# Substitutions in a minibinder directed at a HAD family hydrolase

The target is a HAD family hydrolase from Gammaproteobacteria, and the sequence used may represent a single domain. Its site comprises an exposed strand, a neighboring helix and nearby loops.

Target sequence: MVLTQTYSTTAYKLVIFDFDGTLADSFPFFVSTINHLADMHSFKKIYLDEVESFREISSREIMKNLGIPVWKLPAITQSFIKLMKVNSSKIPLFDHTDEMLAHLNEHGITVGLVSSNGYENVTSVLGSSCRYFSYFECGASFFGKASRLKQL

Starting minibinder, 65 residues: MDELVTLEIDGKEYYVRASRASDSSKEFFDERIIDKEPVGDNVYLYFFEFNGREFKAIVVEEDEE

Predicted structure:
Amino acid sequence: MVLTQTYSTTAYKLVIFDFDGTLADSFPFFVSTINHLADMHSFKKIYLDEVESFREISSREIMKNLGIPVWKLPAITQSFIKLMKVNSSKIPLFDHTDEMLAHLNEHGITVGLVSSNGYENVTSVLGSSCRYFSYFECGASFFGKASRLKQL
Amino acid sequence: MDELVTLEIDGKEYYVRASRASDSSKEFFDERIIDKEPVGDNVYLYFFEFNGREFKAIVVEEDEE
């Protein structure tokens, strides 16, 4: 008797996570630093009654709402990354993140991370959870680019 | 057996070695998926639940359906 193994089921090659707001609960840190960044880079401050409206939108959308020209984004992003670097011990992962990543690994799923944040911030905040990732791509946007993946 | 997956993110190409998927990989998401949205060929934005917390990720599926 010959046994035939079939791979006809849908299978998952790769799972890619964003960092801020997805694995890392960095929004409180963002709120604590954004008006300092506004002073540094001369843009509109966010007030307490506005803050929750920014929780669920991308950094690009936030910059748009604050009237920040796109050419300032690299400098503002670098300042934010530097501020987070000094404060990375204050930034938690969301509940169950480590266990979730461990289960993906146990199911044989390759896991990656893509973030506009800096590599040092990402790895410092992830801590031991870094062991679940096969690769990191930092300084890249997770948002809005996946529609072209097959064509490459 | 590992496969080489090519991704484009923000105009940059990435080459990632990924394991061939198995029935085990399907079991993770089949029990947990909330929704998925197509974002490319065999590429989806997944929303799934783990221990009461919602997560999102880009998931590259095998094209052998």

Binder strand 5 pairs with the target strand around K13–I16, while binder helix 1 and strand 4 face the target helix spanning M100–H107. All structures and binding outcomes here are computational estimates, and none has been measured. Each variant is built on and compared with the incumbent, the best design so far. Substitutions always refer to the binder.

## 1. R20K+G40K+E65N

The R20K+G40K+E65N variant is predicted to associate with the target as readily as the incumbent. None of these loop and strand positions holds a steady contact before or after, which may explain the tolerance, although the pose shifts. The starting design is retained.

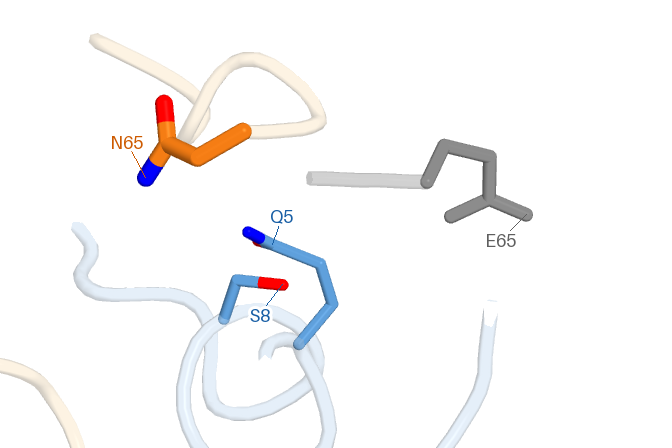
E65N near target Q5 and S8, with the old binder overlaid on the new pose; old side chains are gray, new ones orange and target residues blue. Here and below, any dashes link polar atoms that lie close in one sampled model; the text counts only contacts that most of the models share.

## 2. E8S+F29Q

If E8S+F29Q is made, binding is likely to be poorer. In helix 1, F29 rests against target Y12, V15 and L104, whereas Q29 reaches only target H107, and binder F28 moves toward the vacated patch. A polar amide probably suits this hydrophobic surface badly, though the peripheral E8S is not tested separately. Both are dropped.

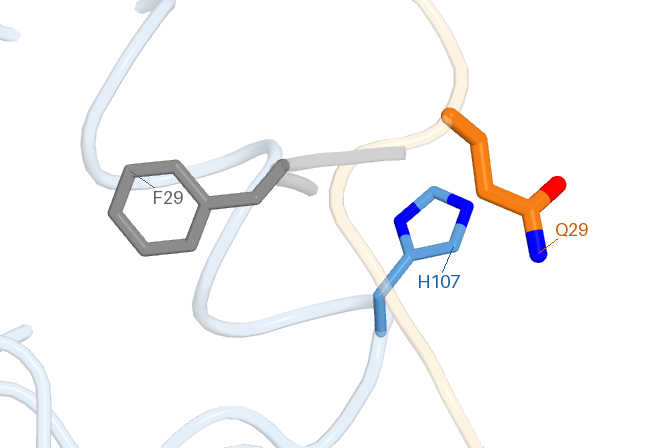
F29Q and target H107, with the old binder overlaid on the new pose.

## 3. Y15N+V16I+S24N

When Y15N+V16I+S24N is introduced, predicted binding improves. In strand 2, the longer isoleucine keeps valine's contacts with target L14 and Y135 and also reaches target I16, plausibly filling nonpolar space. N15 only grazes target Y135, and N24 stays against target H107. The three are carried forward together, with their individual contributions unresolved.

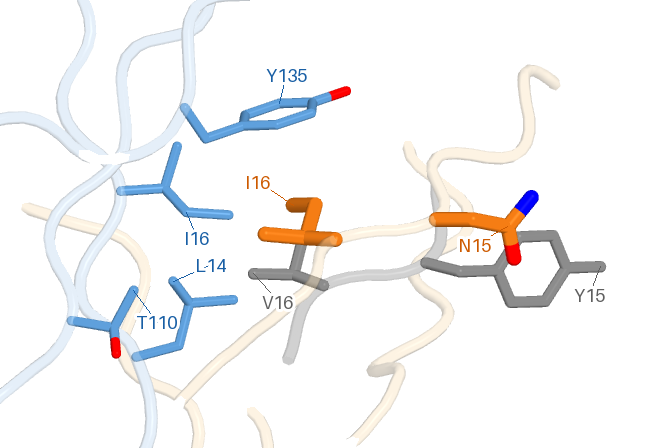
V16I and Y15N with target L14, I16, T110 and Y135.

## 4. L45H+N51K+F55Y

The L45H+N51K+F55Y variant is expected to bind about as well as the incumbent. Loop residue K51 trades hydrogen bonds to target H96 and E99 for a salt bridge to E99. Y55 keeps its ring against target L23 and M100, reaches F17 and hydrogen-bonds to T97, while H45 is marginal. These look like even exchanges, and none is kept.

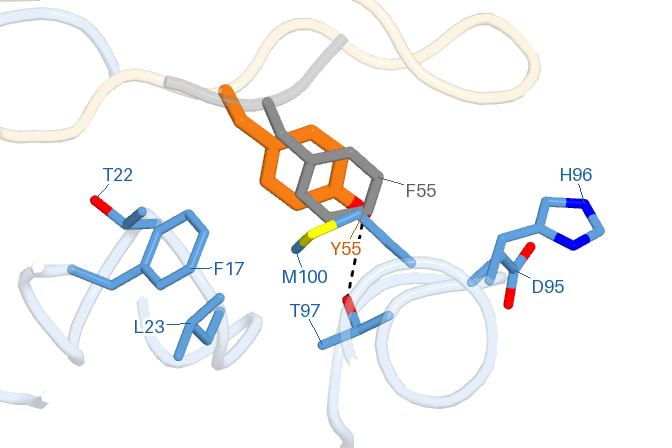
F55Y among target F17, L23, T97 and M100.

## 5. N24P+I33V+E61Y

With N24P+I33V+E61Y, binding is likely to be weaker. P24 exchanges packing against target H107 for a backbone hydrogen bond, and its neighbor S25 loses hold of target Y12, suggesting that proline disturbs the seating of helix 1. V33 gives up a faint contact, and Y61 meets target T10 and Y12 as glutamate does. The incumbent stands.

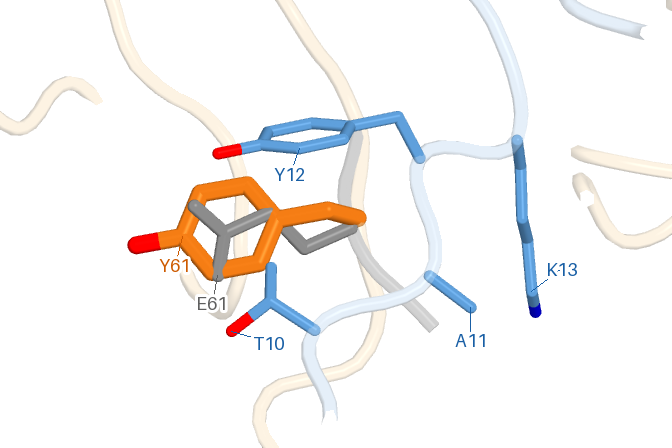
E61Y beside target T10–K13.

## 6. F48D+K56H

On introducing F48D+K56H, predicted binding declines sharply, and the variant cannot be placed reliably on the target. In the incumbent, F48 of strand 4 lies against target F17 and M100, while K56 only brushes target F17 and T22. Replacing an aromatic ring with a carboxylate on this hydrophobic surface is the likelier cause. The pair is discarded.

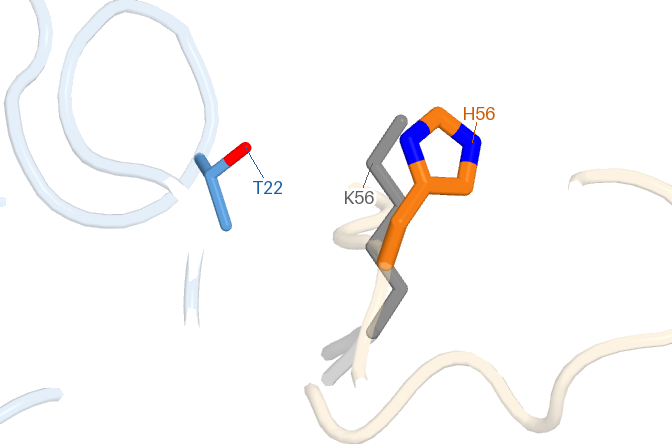
K56H near target T22.

## 7. E27L+E61R

The E27L+E61R variant is predicted to match the incumbent. Helix position 27 remains at the fringe of target H107. R61 lies along target T10 and Y12 despite the reversed charge, suggesting that this contact depends little on charge. Neither substitution is kept.

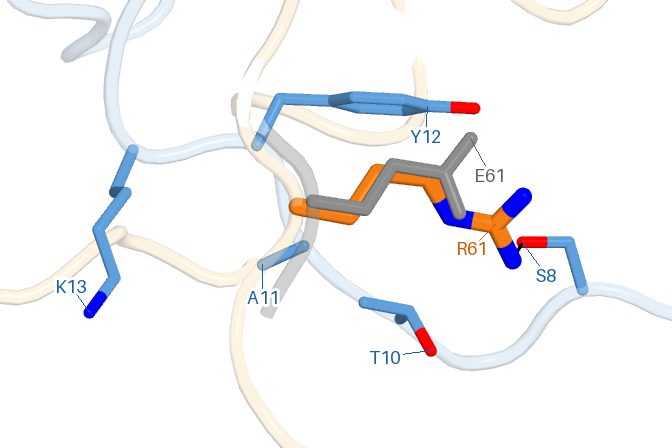
E61R beside target S8 and T10–K13.

## 8. D10S+L45I

If D10S+L45I is made, binding is likely to be comparable. Loop residue D10 has only faint contacts, whereas S10 hydrogen-bonds to target S141 and the G144 backbone. I45, like leucine, has no steady partner. Binder I9, V39 and I58 lose contact with target L149, perhaps offsetting the gains. The incumbent is unchanged.

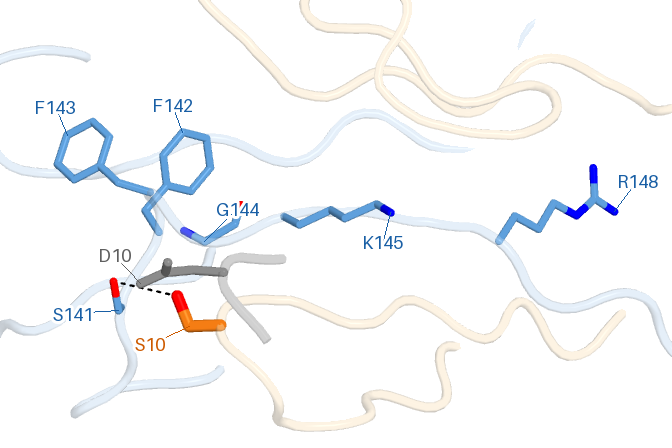
D10S with target S141–K145 and R148.

## 9. E27Q+I58V+E61L

When E27Q+I58V+E61L is introduced, predicted binding holds steady. The shorter V58 exchanges target L149 for F142 but preserves the backbone hydrogen bond to target I16, so strand pairing survives there. Q27 stays peripheral, and L61 keeps the contacts with target T10 and Y12. None is carried forward.

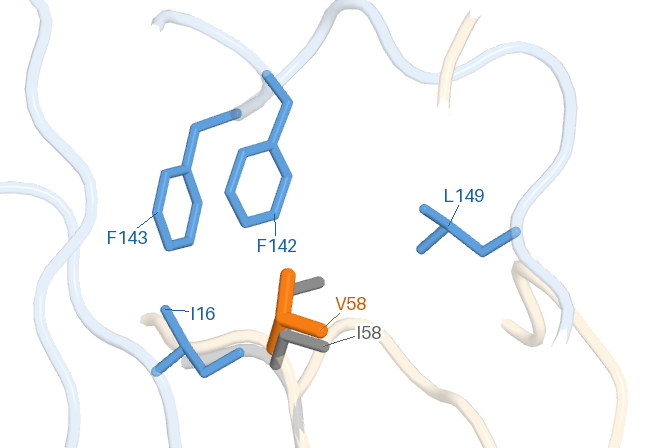
I58V with target I16, F142, F143 and L149.

## 10. K12R+A21P+Y46R

The K12R+A21P+Y46R variant is predicted to associate far less readily. R12 loses the salt bridge that lysine forms with target E137. P21 still touches target A11–K13, and R46 still touches target Y12, so the contacts hardly explain a drop this large. Proline may strain the loop before helix 1, or arginine may poorly replace an aromatic ring. All three are dropped.

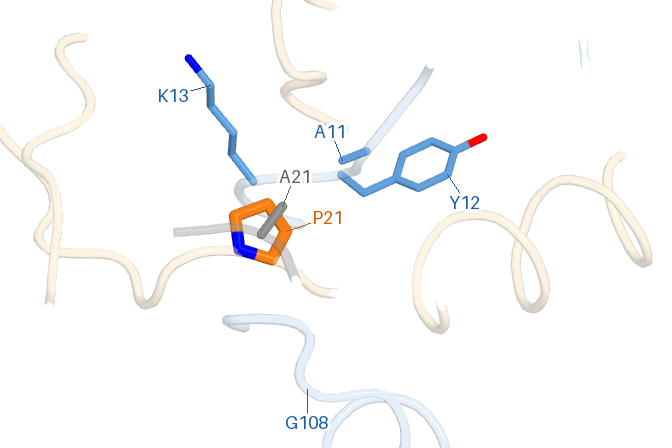
A21P with target A11–K13 and G108.

## 11. K26R+D63K

With K26R+D63K, binding is likely to be better. In helix 1, R26 keeps lysine's contacts with target T9–A11 and adds a hydrogen bond to the T9 backbone, an interaction well suited to a guanidinium group. Position 63 has no steady contact in either form, though its charge reversal could contribute. This variant becomes the incumbent.

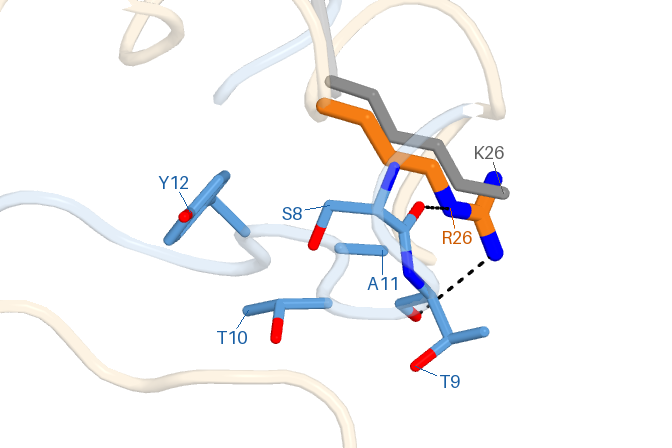
K26R along target S8–Y12.

## 12. Y14W+E62I

On introducing Y14W+E62I, predicted binding declines. In strand 5, I62 keeps the backbone bond to target A11 but cannot form glutamate's salt bridge with target K13. The bulkier W14 stays against target E137 and exchanges F142 for A140. The lost charge pair is a plausible cause, though tryptophan may share responsibility. Neither is kept.

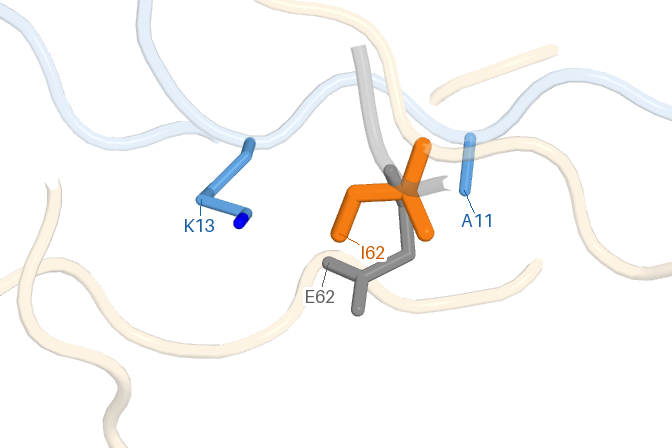
E62I with target A11 and K13.

## 13. A18Q+N51Y+R53W

The A18Q+N51Y+R53W variant is expected to bind much more weakly. Q18 remains against target K13 and T110, Y51 retains a hydrogen bond to target E99, and W53 extends from target F94 to D95 and H96. Distant contacts with target I109 and L149 disappear. The larger side chains may displace the binder, but the local contacts do not explain the decline. The incumbent stands.

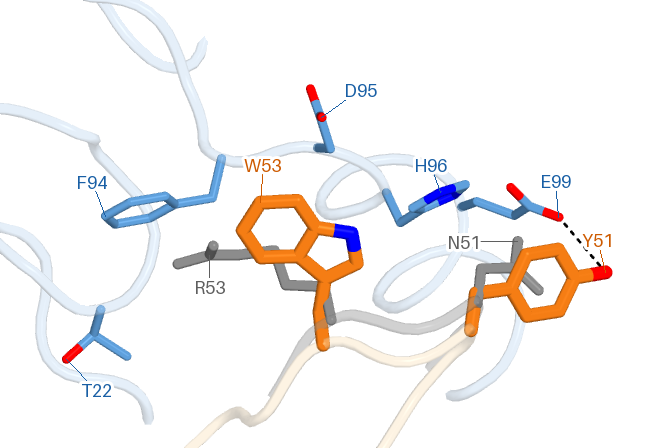
R53W and N51Y with target F94–H96 and E99.

## 14. L7M+R17L+S25V

If L7M+R17L+S25V is made, binding is likely to be poorer. S25 hydrogen-bonds to the target backbone at Y12 and H107. V25 touches both residues but makes neither bond, suggesting that a small hydroxyl side chain suits this spot. M7 settles against target I16, and L17 remains marginal. The set is discarded.

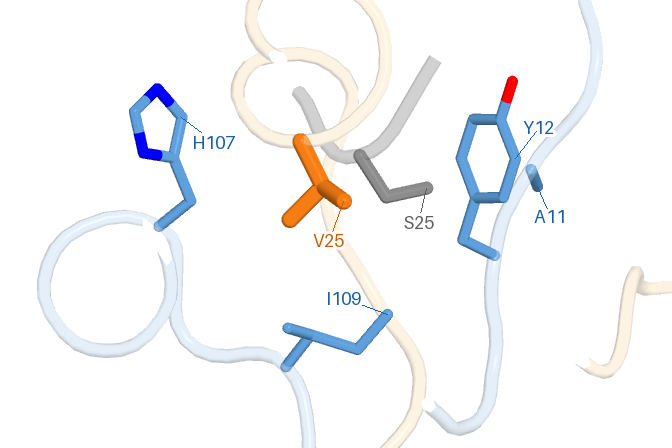
S25V among target A11, Y12, H107 and I109.

## 15. S19K+E64L

When S19K+E64L is introduced, predicted binding improves. E64 only skims target T9, whereas L64 forms a backbone hydrogen bond with it and rests against target A11, plausibly extending the strand pairing. Loop residue K19 keeps serine's backbone bond to target T110. The two are not tested apart, and both are carried forward.

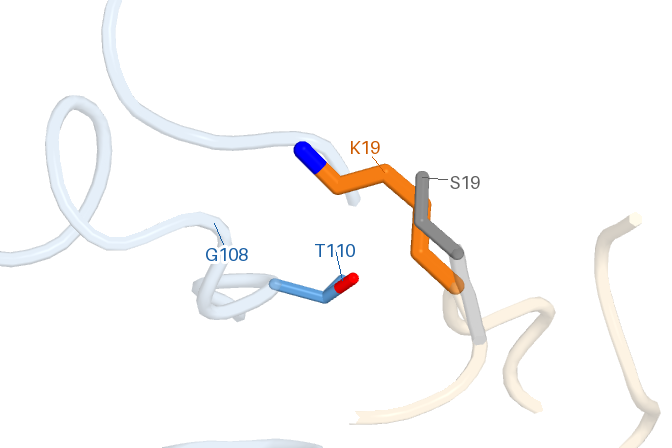
S19K near target G108 and T110.

## 16. I9R+V39M

The I9R+V39M variant is predicted to associate as readily as the incumbent. In strand 1, R9 replaces faint contacts with packing and a hydrogen bond to the backbone of target F142, while M39 loses valine's contact with target L149. The gain and loss may cancel, and the incumbent is retained.

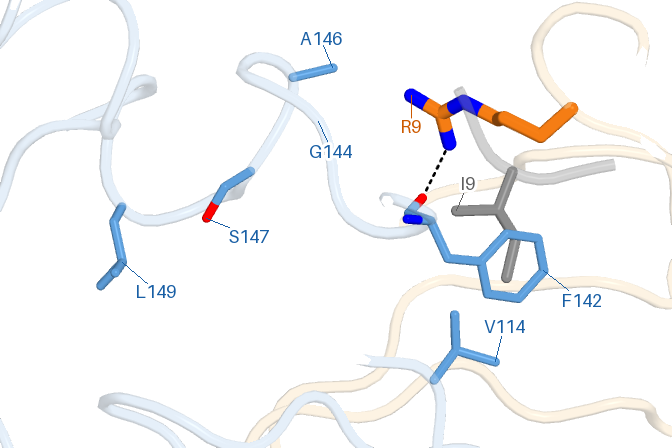
I9R with target V114, F142, G144 and L149.

## The resulting design

The best design is variant 15, which carries Y15N+V16I+S19K+S24N+K26R+D63K+E64L. Its interface is modelled with confidence, and it is predicted to bind far better than the starting design.

Final sequence: MDELVTLEIDGKEYNIRAKRASDNSREFFDERIIDKEPVGDNVYLYFFEFNGREFKAIVVEEKLE

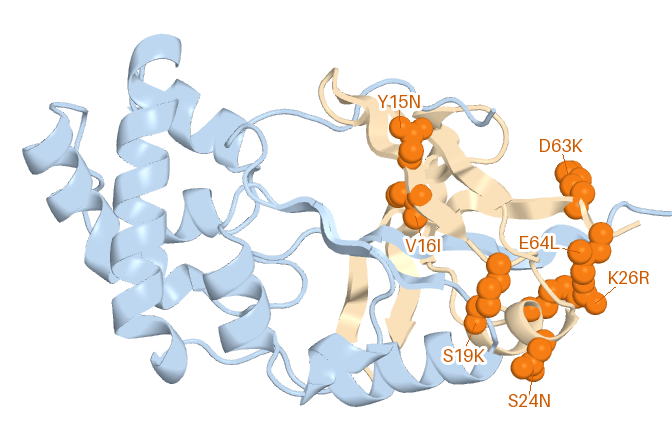
The final complex, with the target pale blue, the binder pale orange and side chains that differ from the start as orange spheres.

## What the target favors

Because substitutions are tested in groups, preferences at single positions are inferences. The predictions favor a binder strand that pairs with the target backbone from T9 to I16, through binder positions 58, 60, 62 and 64, with leucine at 64. Beside it, they favor aromatic F29 and F48 over the hydrophobic surface of target Y12, V15, F17, M100 and L104, and isoleucine at 16 against target L14, I16 and Y135. Binder F28, F50 and F55 complete this packing, with tyrosine tolerated at 55.

Among polar contacts, they favor binder S25 and R26 for hydrogen bonds to the target backbone, binder E62 opposite target K13, and binder K12 opposite target E137. Binder positions 27, 45 and 61 appear permissive, although Y61 occurs only in a weaker variant.

The predictions disfavor polar or charged replacements for binder F29 and F48, and nonpolar replacements for S25 and E62. Less certainly, they disfavor proline at 21 or 24, arginine at 46, and added bulk at 14, 18, 51 and 53.